Tuning an antibody Fv against a DUF1573 domain-containing protein

Our target is a DUF1573 domain-containing protein, or possibly one domain of it: MKKLLLLGLILFAGANLAKAQSAEFKFEKEVHDFGKIKEGVVATYDFKFTNVGDEPLIITNVTAPCGCTVPKWTKEPVKKGETGIVTVSYNSAGRPMPFNKNVTITSNTKTPTKVLYIKGEVEPATKPAGK

Our starting binder is an antibody Fv with a heavy chain (HC) and a light chain (LC): VH: QVQLQQSGAELVKPGASVKLSCKASGYDINKYALYWVKQRPGQGLEWIGEIIPVIDYTNFNEKFKSKATLTVDKSSSTAYMQLSSLTSEDSAVYYCTRIGEPEYWGQGTLVTVSA VL: DIQMTQSPASLSVSVGETVTITCRASENIDKILAWYQQKQGKSPQLLVYAADYLVDGVPSRFSGSGSGTQYSLKINSLQSEDFGSYYCQHNLDYPVTFGGGTKLEIK

Predicted starting complex, target first:
Amino acid sequence: MKKLLLLGLILFAGANLAKAQSAEFKFEKEVHDFGKIKEGVVATYDFKFTNVGDEPLIITNVTAPCGCTVPKWTKEPVKKGETGIVTVSYNSAGRPMPFNKNVTITSNTKTPTKVLYIKGEVEPATKPAGK
Amino acid sequence: QVQLQQSGAELVKPGASVKLSCKASGYDINKYALYWVKQRPGQGLEWIGEIIPVIDYTNFNEKFKSKATLTVDKSSSTAYMQLSSLTSEDSAVYYCTRIGEPEYWGQGTLVTVSA
Amino acid sequence: DIQMTQSPASLSVSVGETVTITCRASENIDKILAWYQQKQGKSPQLLVYAADYLVDGVPSRFSGSGSGTQYSLKINSLQSEDFGSYYCQHNLDYPVTFGGGTKLEIK
């Protein structure tokens, strides 16, 4: 009786801790291909997400691997069922080559480190035909 | 044809502020980054910062973070740089530039800070 | 910050000579390096980007090379219109920095 009640209490407490509420991302896309872009253009994509968790979703930071890639994001808490945005831009100036870049989202979700990807191919400027 | 047309020379007193303009024509100012560059007489080039209008983003060289403010008026296709609390160290030519190929530079604006 | 060390600071050379200007980055910049020419009283002009891409309309006597931390601009058979100041610039990361410049004077 006492040992069974103690086991039940431990299991109940453990089950309740395992069911702790959290925020959760649902992105429409996690990879965006810009295709071919003209060298010099700033290419921009909005990664839209919905908070499908039970707590307000807070993005604490978004980092990029280089200054060529600039993130901007929803700073306000995103309520359950509402949407937010992570915008990623790529500055193609001086980079006449294929690219594959990521941004890393830090948040209060069950996926505290979430990665989004952009890719494409930068074409050098085409000079006019000869005179 | 792409042009970056900068405002005329400025003669200002120490402690004042000045607002320089850079009018972009021949392209959509929203699609490219603009840099601002300083050159003191007889000296080299210094990057002040950039503005990326499409995402409303600015970034600065730490040396200029409290000195310069960058804005864009998309309706007039004009970028602005305000320089505050001017000293003699701010006397220079200031360029706006659209980086890439083709690359475009404004003609420069001379700022002279004189007591 | 990535620092760009450019050398020499100045050169005095004759027309027809070959000139090499060097630029060293304090860390790897992955060829995200540009070369500019600035003639007196004028805005800088892009000559080379991505270390070795020659801008359309720039004479073929100009060439860029290098990788990692070491980069060069070479001018073969120097012409009288080539005098002026030359700057390297990286744009790998913030802040963007320029080399200190090279003043090229024609004898």

The site spans strands and loops of the target. At the start, HC meets the stretch from Glu39 to Val42, along with Val70, Lys72, Ala93 and Ala125. LC covers the loop from Gly94 to Pro96 and reaches Glu39, Gly67 and Pro124. Binder residues carry HC or LC, and unprefixed residues are the target's. Numbering is sequential along each chain.

All structures here are computed, and each change in binding reflects how a prediction model rates the interface, with nothing measured. A script picks the mutations and applies them to the best design so far.

Trial 1 makes LC Asn91→Tyr in CDR-L3, and predicted binding is about the same. The backbone hydrogen bond to Arg95 persists, while the tyrosine rests against Gly94 and Arg95 and bonds to the Gly94 backbone. Elsewhere HC Ile55 reaches Ser89, but HC Glu101 loses its backbone bond to Glu39. Gains and losses may cancel, and we keep the starting design.

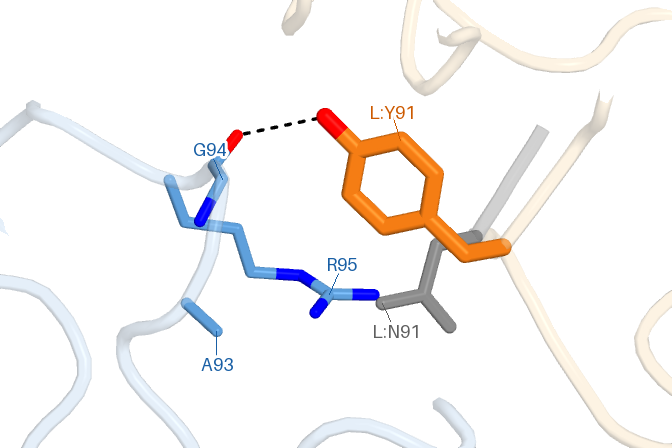
LC Asn91→Tyr beside target Ala93, Gly94 and Arg95, with the old side chain gray, the new one orange and target residues blue. These views use one predicted model apiece and draw its polar contacts as dashes; the text counts only contacts that most of the models share.

Trial 2 pairs HC Glu101→Leu in CDR-H3 with LC Tyr49→Met in the framework, and predicted binding hardly moves. Leucine removes a negative charge near Glu39 and keeps the backbone bond to it. Methionine still touches Glu39 and Pro96 but gives up the ring's contact with Gly94, which could offset any relief of repulsion. Neither is kept.

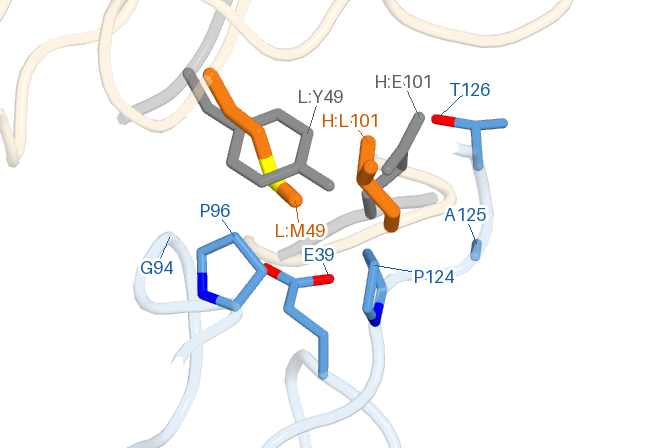
LC Tyr49→Met and HC Glu101→Leu near target Glu39, Gly94, Pro96 and Ala125.

In trial 3, LC Tyr94→Arg in CDR-L3 gives a design predicted to bind more tightly. The local contacts do not explain this: arginine stays against Gly67 but lacks the tyrosine's hydrogen bond to that backbone. A salt bridge appears elsewhere, between HC Asp56 and Lys72, so the benefit may be indirect. We carry the arginine forward.

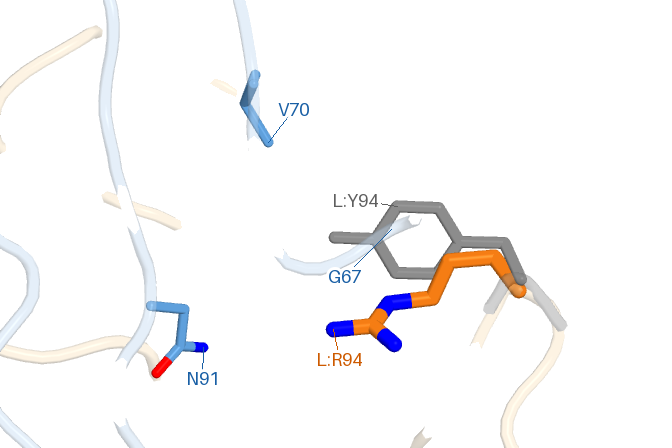
LC Tyr94→Arg with target Gly67, Val70 and Asn91.

Trial 4 changes its neighbor, LC Asp93→Gly, and leaves predicted binding essentially unchanged. The aspartate hydrogen-bonds to the Gly67 backbone, whereas glycine makes no lasting contact. That bond therefore looks dispensable, but with nothing gained, the aspartate stays.

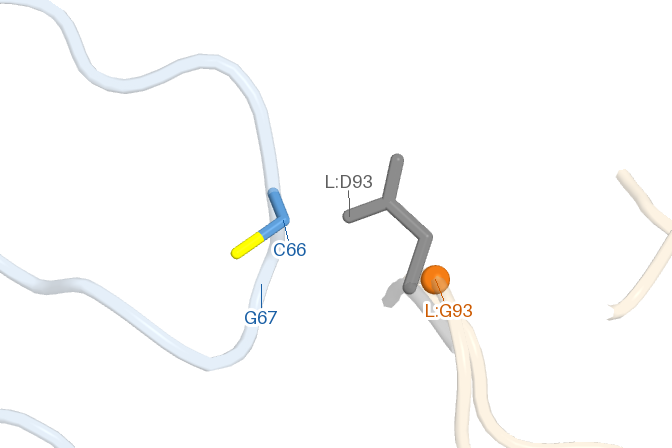
LC Asp93→Gly next to target Cys66 and Gly67.

Trial 5 combines LC Tyr53→Gln in CDR-L2 with LC Asn91→Ser, and predicted binding is far weaker. The tyrosine lies against Pro96, Pro124 and Pro128, and glutamine holds none of them. LC Tyr49 also loses Gly94, while serine preserves the backbone bond to Arg95. Aromatic faces stack well on proline rings, so the missing tyrosine is the likelier cause, though we cannot separate the two mutations. Both are dropped.

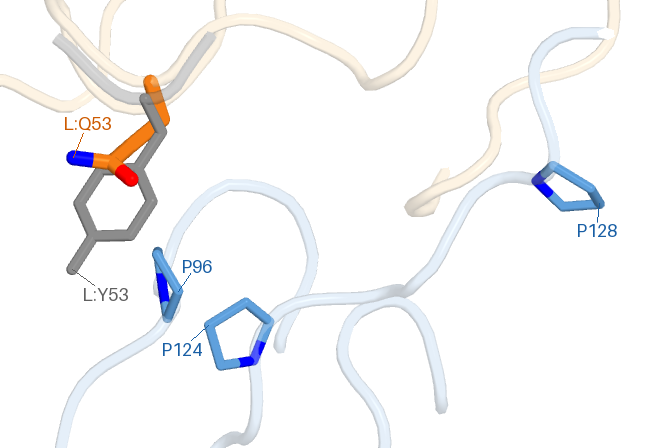
LC Tyr53→Gln with target Pro96, Pro124 and Pro128.

With LC Tyr53→His and LC Asp93→Glu, the trial 6 design is predicted to bind more weakly. The smaller histidine ring retains only Pro96, and glutamate merely grazes Gly67, without the hydrogen bond. Since that bond seems expendable in trial 4, suspicion again falls on reduced cover of the prolines. We keep neither.

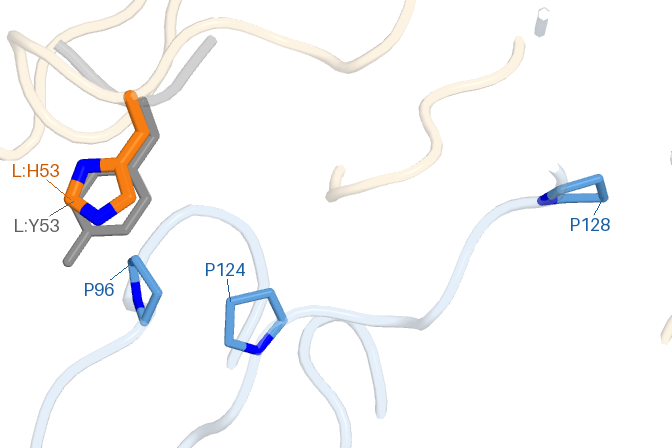
LC Tyr53→His beside target Pro96, Pro124 and Pro128.

Trial 7 brings HC Ile99→Pro in CDR-H3 together with LC Tyr49→Trp, and predicted binding is stronger. Proline sits on Ala93 as isoleucine does, and tryptophan adds Pro124 to the tyrosine's contacts. HC Glu101 now touches Thr126 and bonds to its backbone, and LC Asn91 bonds to the Ala93 backbone. Proline may steady the loop, or the larger ring may help, but this trial cannot tell us which. Both go forward.

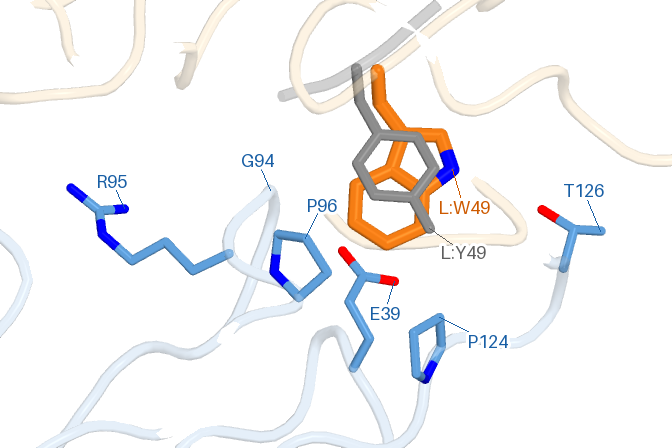
LC Tyr49→Trp among target Glu39, Gly94, Pro96 and Pro124.

Trial 8 makes LC Asp52→Gln in CDR-L2, and predicted binding weakens. The aspartate forms a salt bridge with Lys131 at the end of the target chain, while neutral glutamine finds no stable partner. Losing that charge pair plausibly accounts for the result, and the aspartate stays.

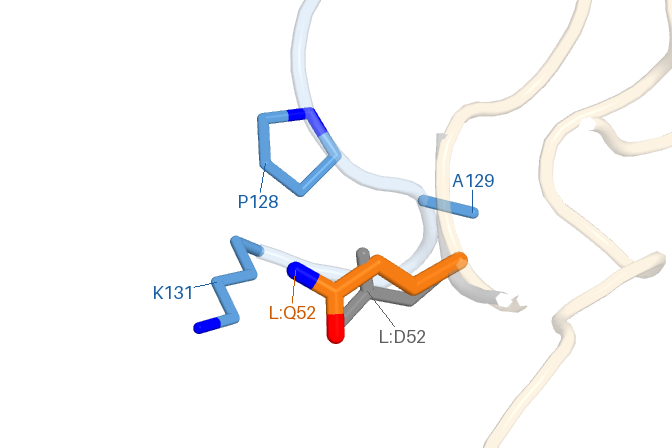
LC Asp52→Gln near target Pro128, Ala129 and Lys131.

In trial 9, HC Pro99→Gly and LC Tyr53→Asn yield weaker predicted binding. Glycine only brushes Gly40 and Ala93, and asparagine gives up the tyrosine's hold on Pro96, Pro124, Lys127 and Pro128. HC Tyr35 gains a hydrogen bond to target Asn91, but HC Glu101 loses Thr126 and LC Trp49 loses Gly94. A looser loop and a missing ring could both contribute, and the pair is discarded.

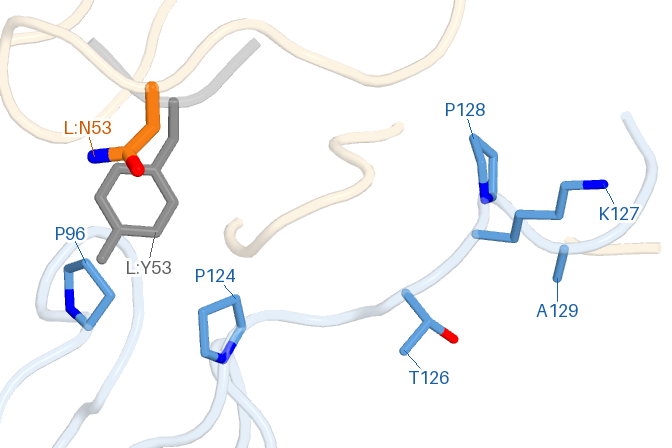
LC Tyr53→Asn with target Pro96, Pro124, Lys127 and Pro128.

Trial 10, HC Tyr57→Trp in CDR-H2, is predicted to bind about as tightly as the best design so far. Either ring leans on Val70, so the extra bulk finds no new partner, and elsewhere LC Asp56 loses touch with Thr126. The tyrosine remains.

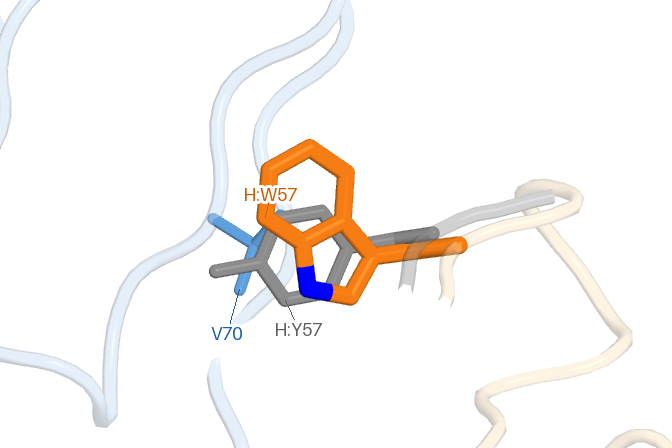
HC Tyr57→Trp beside target Val70.

Trial 11 puts HC Tyr57→Asp at the same position, and predicted binding again holds level. Aspartate trades Val70 for Lys72. HC Val54 picks up Val42 and Thr44, and HC Ile55 settles against Lys72, while HC Glu101 loses Thr126. The position appears tolerant, perhaps because its neighbors compensate. We stay with tyrosine.

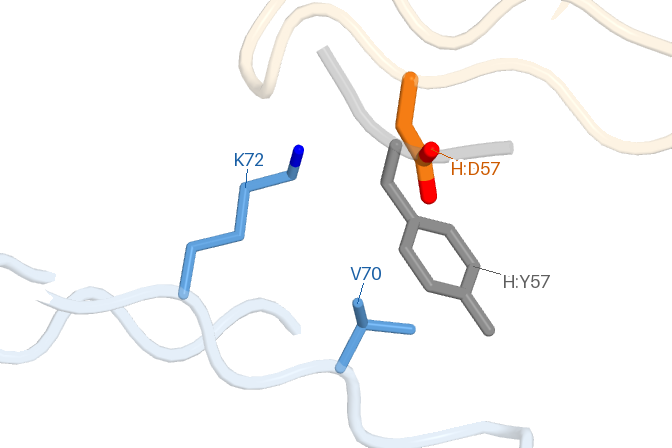
HC Tyr57→Asp with target Val70 and Lys72.

Trial 12 makes HC Tyr32→Ile in CDR-H1, and the design is predicted to bind more weakly. Tyrosine lies over Gly40 and Val41, whereas isoleucine only skims Gly40 and Val42. HC Glu101 also loses Thr126. A flat ring probably fits the exposed backbone at a glycine better than a short, branched side chain does. The mutation is set aside.

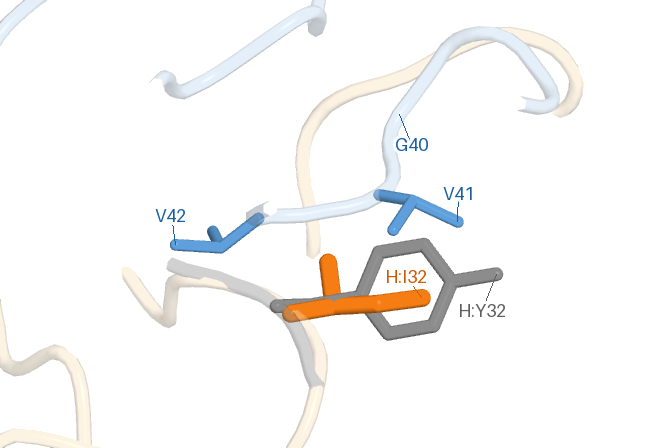
HC Tyr32→Ile near target Gly40, Val41 and Val42.

Trial 13 joins HC Ile52→Leu in CDR-H2 to the reversion LC Trp49→Tyr, and predicted binding is stronger. Leucine meets Val42 just as isoleucine does. Tyrosine keeps Glu39, Gly94 and Pro96 but not Pro124, and HC Glu101 lets go of Thr126. These contacts do not explain the gain, and neither mutation is isolated, but the tryptophan and the Thr126 contacts appear unnecessary. Both mutations are kept.

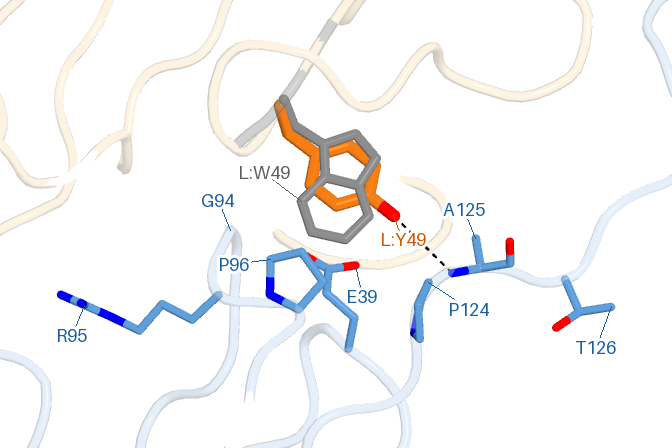
LC Trp49→Tyr among target Glu39, Gly94, Pro96 and Pro124.

In trial 14, HC Glu101→Tyr makes predicted binding weaker. Despite sitting near a like charge, the glutamate residue hydrogen-bonds through its backbone to Glu39 and touches Lys38 and Ala125. Tyrosine retains only Ala125. LC Tyr49 gains a hydrogen bond to Glu39, apparently too little to compensate, and the glutamate stays.

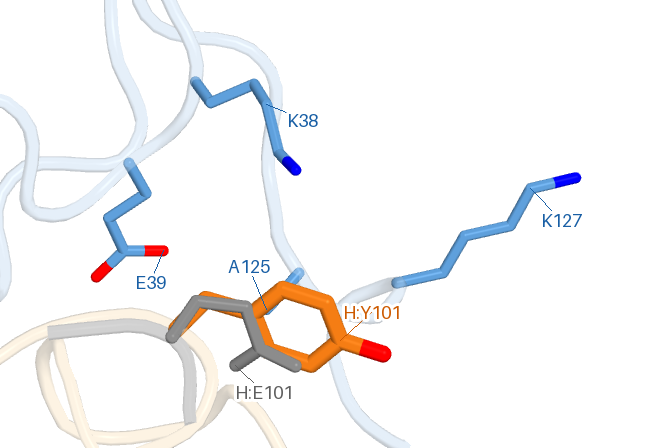
HC Glu101→Tyr with target Lys38, Glu39, Ala125 and Lys127.

Trial 15 pairs HC Glu101→Arg with LC Arg94→Leu, and predicted binding is little changed. The new arginine replaces the backbone bonds to Glu39 with a salt bridge and bonds to the Glu123 backbone. Leucine rests on Gly67, which the outgoing arginine by now scarcely reaches. Meanwhile LC Ile32 loses Met97, LC Tyr53 loses Pro124, and LC Asn91 loses its bond to Ala93. These losses may offset the new charge pair, and neither mutation is adopted.

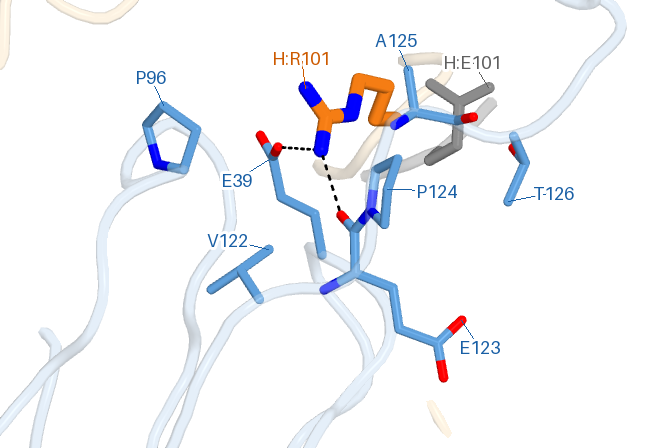
HC Glu101→Arg near target Glu39, Glu123, Pro124 and Ala125.

The best design overall comes from trial 13. It carries HC Ile52→Leu, HC Ile99→Pro and LC Tyr94→Arg, and is predicted to bind far more tightly than the start, with a confidently modelled interface.

Here is its sequence: VH: QVQLQQSGAELVKPGASVKLSCKASGYDINKYALYWVKQRPGQGLEWIGEILPVIDYTNFNEKFKSKATLTVDKSSSTAYMQLSSLTSEDSAVYYCTRPGEPEYWGQGTLVTVSA VL: DIQMTQSPASLSVSVGETVTITCRASENIDKILAWYQQKQGKSPQLLVYAADYLVDGVPSRFSGSGSGTQYSLKINSLQSEDFGSYYCQHNLDRPVTFGGGTKLEIK

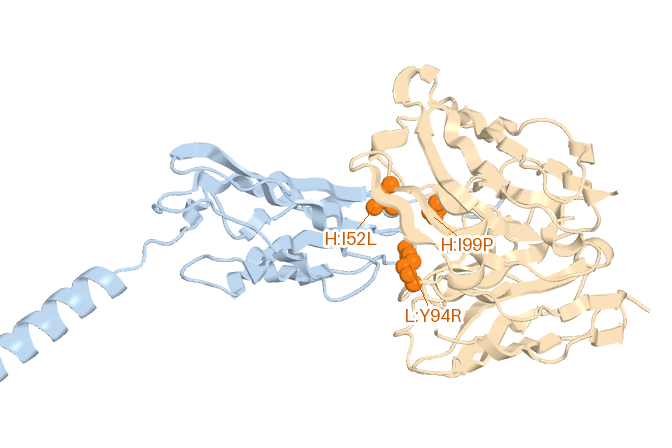
The whole final complex, with the target pale blue, the binder pale orange and the side chains that differ from the start as orange spheres.

So what does this target want? The predictions favor aromatic rings against its prolines and glycines: LC Tyr53 on Pro96 and Pro124, LC Tyr49 on Gly94 and Pro96, and HC Tyr32 on Gly40 and Val41. They favor aspartate at LC 52, probably for Lys131, and a residue at HC 101 that engages Glu39, as glutamate does through its backbone. They also favor nonpolar HC Leu52 on Val42 and HC Pro99 on Ala93, although each arrives alongside another mutation, and arginine over tyrosine at LC 94, for reasons that remain unclear.

HC 57 and LC 93 look more forgiving. The changes to avoid, on these predictions, are isoleucine at HC 32, tyrosine at HC 101, glutamine at LC 52, and smaller polar residues at LC 53, where every replacement tried, always as part of a pair, comes with weaker predicted binding.